Designing a small binder for a BRCT domain-containing protein

A tryptophan on a strand of the target lies beside a helix rich in hydrophobic side chains, and the starting design touches both. The target is a BRCT domain-containing protein from Burkholderiaceae, and the design is a 90-residue minibinder. Every structure and binding effect described here is computed, not measured.

Target sequence: MEPRTYVLSGALPVQDDVDAEQLNRVSRHLGGIATVHLTHDEVAHAVSLRISGTMLRDDVRIIERRIEKFAEEYASTAAILLSEWNGQTSWLVVGMNWQAQCLIKLGAVQEQFSRLAERDLDFLVRLEPSGSAAHGSPLMCVSIETDDQRTKW

Starting binder: MSDLSIKERAELAMRMGKLVVLLLLNEMTLKEREEKAKALLRARKKLLGSGISATIEIYRDGVHFTVKDGDDEYSEFVPYSSSEFNLNLN

Computed backbone of the complex, before any changes:
Amino acid sequence: MEPRTYVLSGALPVQDDVDAEQLNRVSRHLGGIATVHLTHDEVAHAVSLRISGTMLRDDVRIIERRIEKFAEEYASTAAILLSEWNGQTSWLVVGMNWQAQCLIKLGAVQEQFSRLAERDLDFLVRLEPSGSAAHGSPLMCVSIETDDQRTKW
Amino acid sequence: MSDLSIKERAELAMRMGKLVVLLLLNEMTLKEREEKAKALLRARKKLLGSGISATIEIYRDGVHFTVKDGDDEYSEFVPYSSSEFNLNLN
């Protein structure tokens, strides 16, 4: 398999306890594989990142797992990063826990749907509290309605 | 425009729910996301004004879909091992 161009980019909101040493550890770990730019914006409470290079897919997995681990420990919210591999862009969703990641994805889906339809979303996607129980209680519940009461004029 | 049967409405609502789950759970490119979002919009437009609803409940081992159409209710549980939710897009 031949090396391909990779770019990971975006911003990760972070907790107040992130310091330069934590960012340096990420940069040292990944610096042999990629060009790593991490900038901590203390005013915005976010880390701006751009990680790029020409590499094999296995190295991409190393990079993304390291960023997932960093975000799991230090992110203050879930975040969507843009992962470009061989000219195709996809989401890398990181930070907090699975439920928080689903919620930010759902919000992004709703925003995309609103751009395609009308100014306002024509259907409601409702987030309901999820239980922590296994099969007996859902982790997340989403409702989609087709009766748009907001457009009755 | 087209008159949908009760069965056709239920099937389309179920597909609408499955598209939302794919958009939430599948890895996909931005182009694939746009295509699925457009499919979701088309499905919803066909059901607009029908009063049918789809509910998605996400569990650790799968997704439970419920479609309500007046007094009628249809449900299906799809485990993550199902080919309907192929999460390998690489």

The binder lays two helices against the target and pairs its first strand with the target's strand around Val142. Each step mutates the binder and is compared with the baseline, the best design so far.

Step 1 changes Leu30 to Tyr, Arg44 to Phe, Ile56 to Phe and Arg60 to Glu. On the target, Leu30 touches Thr89 and Trp91, Arg44 hydrogen-bonds to the Asp122 and Glu145 backbones, Ile56 pairs with Val142, and Arg60 touches Leu139. The set is predicted to impair binding. Phe44 reaches the target's Phe113 and Leu121 but gives up the hydrogen bonds, a possible cost.

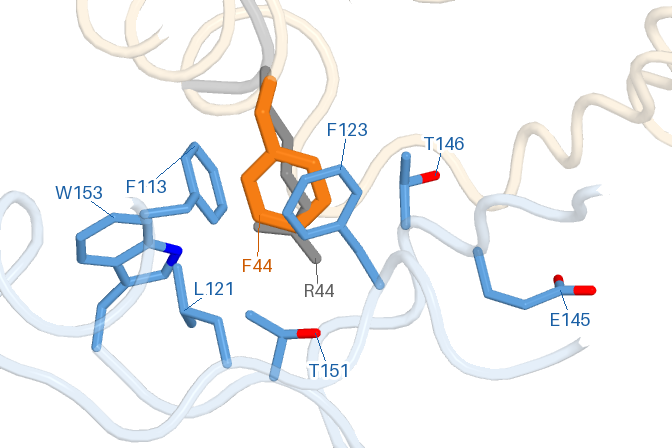
Arg44 to Phe near the target's Phe113, Leu121 and Phe123, with the old side chain gray, the new one orange and target residues blue. Dashes in these pictures mark polar contacts in a single prediction; only those that persist from model to model count as bonds in the text.

Step 2 changes Leu24 to Lys, Arg33 to Asn, Ala54 to Tyr and Tyr59 to His. The originals meet, respectively, the target's Lys105 and Leu106, Trp91, the Ile144 backbone, and the loop around Pro138. By the model, this variant is far less likely to bind, and its placement is uncertain. A lysine beside the target's Lys105 may be repelled.

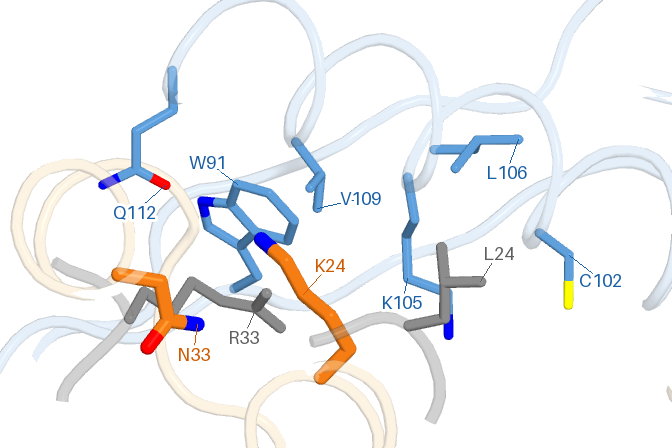
Leu24 to Lys and Arg33 to Asn, laid onto the earlier pose, near the target's Trp91, Lys105 and Leu106.

Step 3 changes Leu30 to Gln and Leu41 to Arg. The first leucine rests on the target's Thr89 and Trp91, the second on its Leu116 and Ala117. This is expected to hurt badly. Gln30 keeps only its backbone bond, and Arg41 forms a salt bridge with the target's Asp120, apparently poor compensation for the lost hydrophobic contacts.

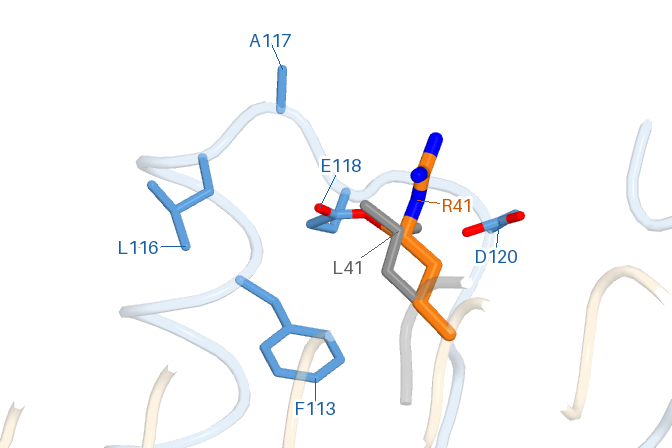
Leu41 to Arg near the target's Leu116, Ala117 and Asp120.

Step 4 changes Leu25 to Phe, Arg33 to Lys, Ala37 to Arg and Ala54 to Ile. Leu25 grazes the target's Trp98, while the others meet its Trp91, Gln112 and Ile144, in that order. The mutations are predicted to impair binding severely, and no reliable complex emerges. Large replacements for the two alanines may crowd the interface.

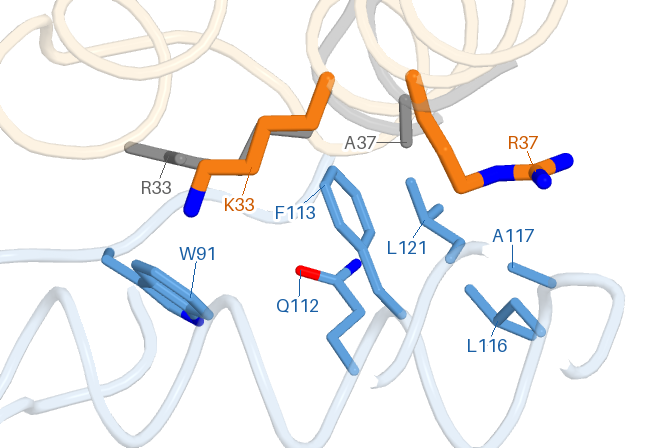
Ala37 to Arg and Arg33 to Lys near the target's Trp91, Gln112 and Phe113.

Step 5 changes Leu24 to Phe and Arg33 to Gln, where the old residues touch the target's Lys105 and Leu106, and its Trp91. The model makes binding much less likely. Phe24 reaches the target's Cys102 and Met140, and Gln33 stays on Trp91. The contacts do not clearly explain the drop, though the ring may fit less well than leucine.

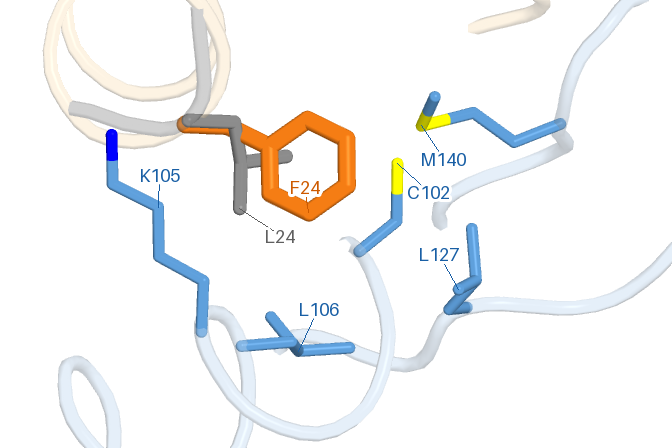
Leu24 to Phe near the target's Cys102, Lys105, Leu106 and Met140.

Step 6 changes Ala37 to Ser and Tyr59 to Leu. Ala37 sits against the target's Gln112, and Tyr59 against its His135, Ser137 and Pro138. The pair is predicted to improve binding and enters the baseline. Ser37 adds a hydrogen bond to Gln112 with little extra bulk, while Leu59 retains only Pro138. Either could be responsible.

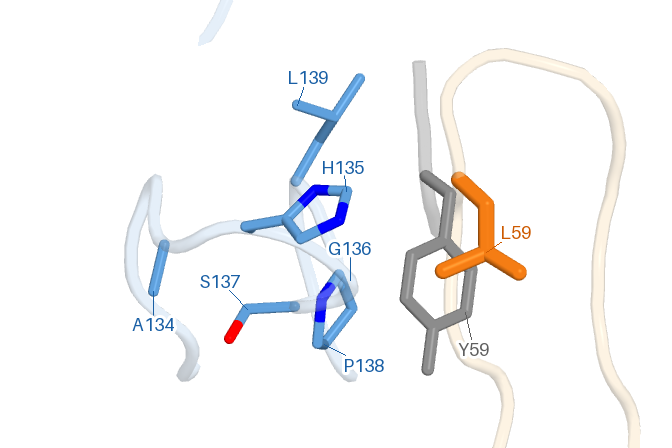
Tyr59 to Leu near the target's His135, Ser137 and Pro138.

Step 7 changes Arg42 to Trp and Ile58 to Lys. Arg42 has no stable contact, whereas Ile58 lies on the target's Trp98 and Met140. Together they are expected to hurt considerably. Trp42 stays clear of the target and Lys58 keeps the same neighbors, so a charge in nonpolar surroundings may be the problem.

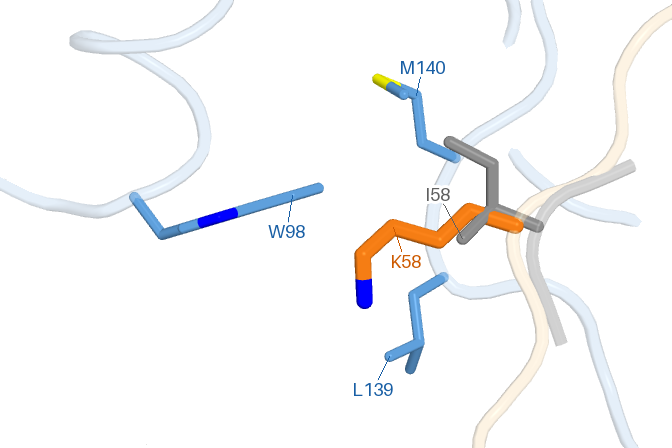
Ile58 to Lys near the target's Trp98, Leu139 and Met140.

Step 8 changes Leu48 to Arg and Glu57 to Arg, at positions touching the target's Asp148 and Pro138, respectively. Predicted binding is essentially unchanged, and the baseline stays. Arg57 remains on Pro138. Arg48 forms a salt bridge with Asp148 but approaches the target's Arg119, so attraction and repulsion may cancel.

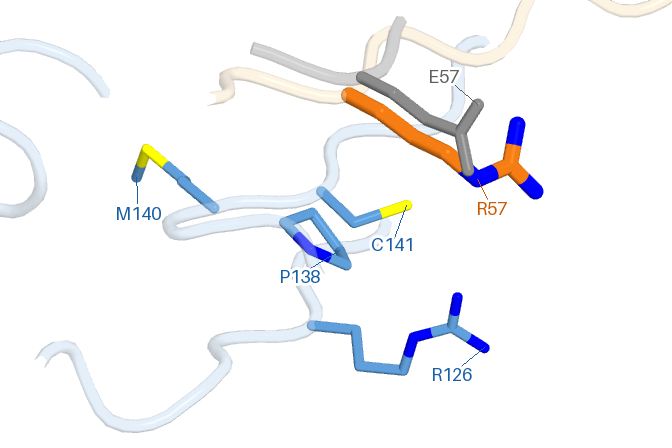
Glu57 to Arg near the target's Arg126 and Pro138.

Step 9 changes Leu23 to Ala and Leu24 to Arg. These leucines cover Val109, Lys105 and Leu106 on the target's helix. The variant is far less likely to bind, by the model, which cannot place it reliably. Shrinking one leucine and charging the other probably spoils a hydrophobic patch.

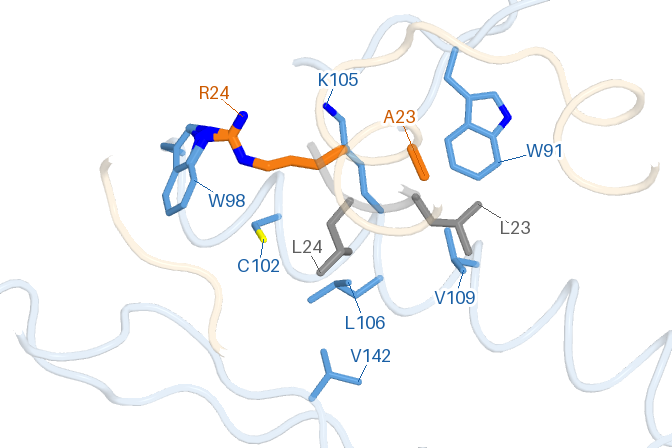
Leu24 to Arg and Leu23 to Ala near the target's Lys105, Leu106 and Val109.

Step 10 changes Leu30 to Glu and Ser37 to His. Leu30 meets the target's Thr89 and Trp91, and Ser37 bonds to its Gln112. A large loss of binding is predicted, with no dependable arrangement of the chains. Glutamate may suit the tryptophan poorly, and histidine may be too bulky.

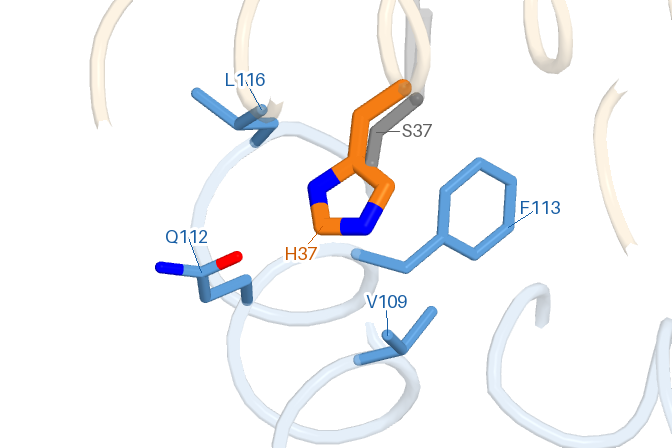
Ser37 to His near the target's Val109, Gln112 and Phe113.

Step 11 changes Leu25 to Val and Glu57 to Gln. Leu25 brushes the target's Trp98, and Glu57 rests on its Pro138. These mutations are expected to hurt greatly. Val25 loses steady contact, Gln57 only skims the target, and the binder's Ile56 leaves the target's Ile144. Such small shifts hardly explain the outcome.

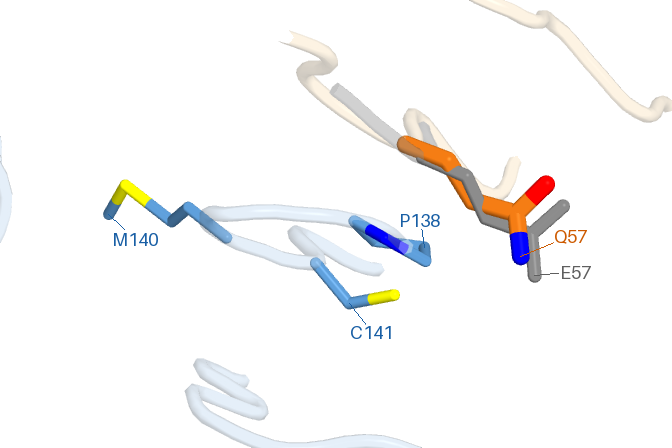
Glu57 to Gln near the target's Pro138, Met140 and Cys141.

Step 12 changes Met16 to Tyr, Leu23 to Val, Arg44 to His and Lys45 to Glu. On the target, Met16 touches Ile144 and Thr146, Leu23 touches Val109, and Arg44 now spans Phe113, Phe123 and Thr146 while bonding to the Glu145 and Asp147 backbones. Lys45 has no lasting contact. The combination is predicted to impair binding sharply. Tyr16 loses Thr146, and His44 keeps only Phe113, perhaps because it is too short.

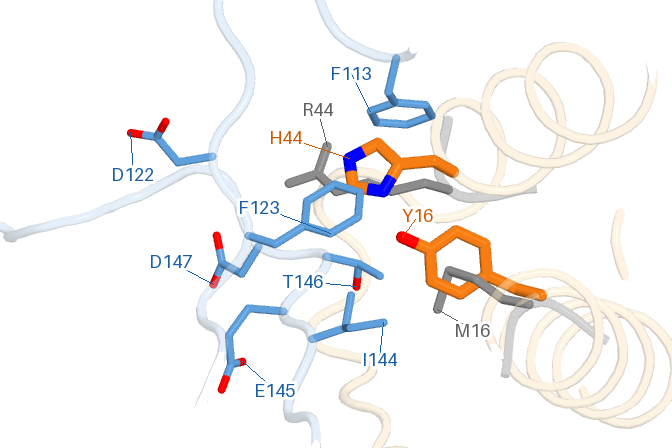
Arg44 to His and Met16 to Tyr near the target's Phe113, Phe123 and Ile144.

Step 13 changes Arg33 to Lys and Ile58 to Thr. Arg33 lies on the target's Trp91, and Ile58 on its Trp98 and Met140. By the model, binding is about as likely as before, and neither is kept. Lys33 holds Trp91, while Thr58 loses Trp98 but adds a hydrogen bond to the Met140 backbone. The binder's Asn26 also gains bonds to the target's Trp91 and Lys105, possibly offsetting the losses.

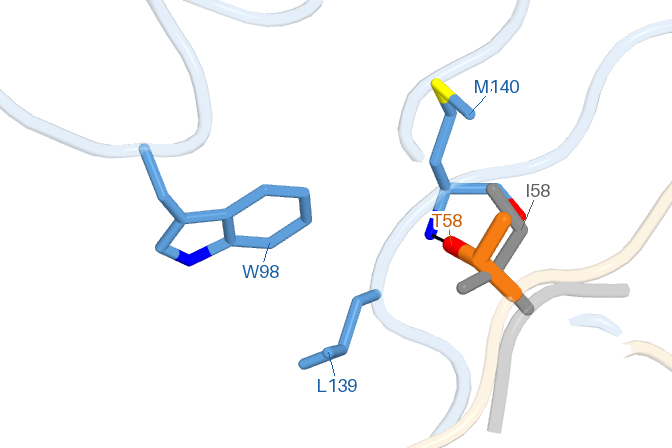
Ile58 to Thr near the target's Trp98, Leu139 and Met140.

Step 14 changes Glu27 to Met, Leu41 to Trp, Arg44 to Leu and Gly49 to Thr. Glu27 grazes the target's Trp91, Leu41 and Arg44 share its Phe113 and Phe123, and Gly49 bonds to its Thr146 backbone. The set is expected to hurt heavily, and the modelled complex is unreliable. Trp41 may overfill its space, and Leu44 has no side-chain hydrogen-bond donor.

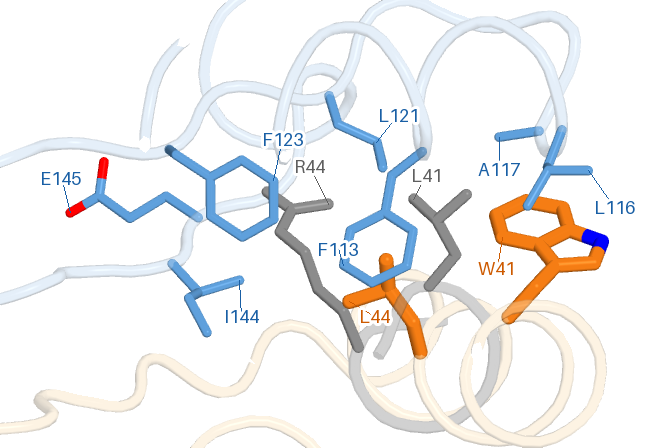
Arg44 to Leu and Leu41 to Trp near the target's Phe113, Leu116 and Phe123.

Step 15 changes Lys38 to Trp and Ile52 to Phe. Lys38 leans on the target's Leu116, and the Ile52 backbone bonds to its Thr146. The model finds this variant less likely to bind. Neither ring finds a new partner, and the binder's Met16 loses the target's Ile144, hinting that the bulk disturbs the fit.

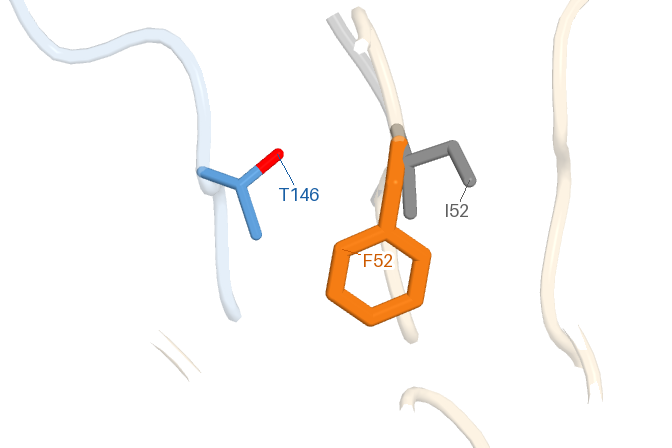
Ile52 to Phe near the target's Thr146.

Step 16 changes Arg44 to Trp, Lys45 to Asn, Leu48 to Thr and Thr55 to Asn. Arg44 lies against the target's Phe113 and Phe123, Lys45 lacks a steady partner, Leu48 touches the target's Asp148, and Thr55 skims its strand near Ser143. The mutations are expected to help, and all join the baseline. Trp44 covers both phenylalanines and the target's Leu121 while still bonding to the Glu145 backbone, a bond that Phe44 and His44 lack. Thr48 bonds to the target's Thr146 backbone and Asn55 to its Ser143, so the credit may be shared.

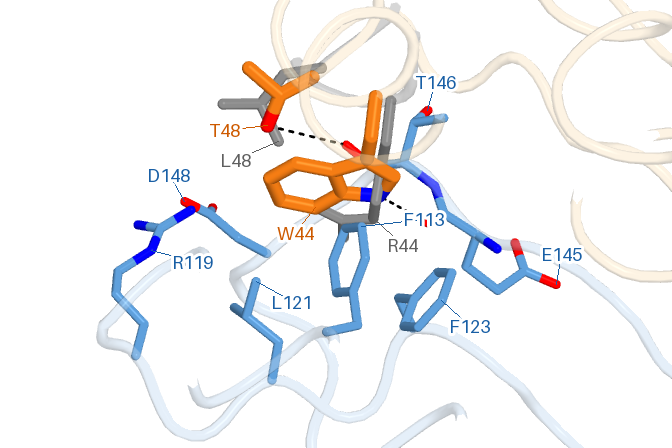
Arg44 to Trp and Leu48 to Thr near the target's Phe113, Leu121, Phe123, Glu145 and Thr146.

The best design combines steps 6 and 16. It has a confidently modelled interface and is predicted to bind better than the start.

Final binder: MSDLSIKERAELAMRMGKLVVLLLLNEMTLKEREEKSKALLRAWNKLTGSGISANIEILRDGVHFTVKDGDDEYSEFVPYSSSEFNLNLN

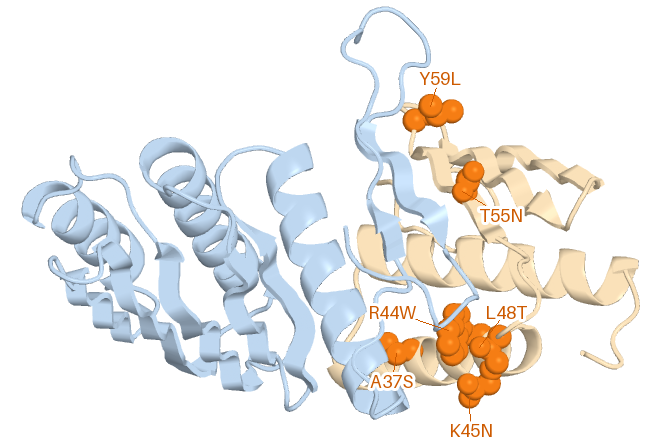
The whole final complex, with the target pale blue, the binder pale orange and side chains that differ from the start as orange spheres.

No mutation is tested alone, so the lessons are inferences. The predictions favor leucines at binder positions 23, 24, 30 and 41, against the target's Val109, Leu106, Thr89 and Leu116. Position 44 seems to want a large side chain that covers the target's Phe113 and Phe123 and also donates a hydrogen bond, as tryptophan does. Small polar residues suit positions 37, 48 and 55, facing the target's Gln112, Thr146 and Ser143. Backbone pairing through binder residues 54, 56 and 58 is worth preserving, with an uncharged side chain at 58. The predictions disfavor charges or aromatic rings in place of the four leucines, bulk at 37 and 54, and trading hydrophobic contact for a salt bridge.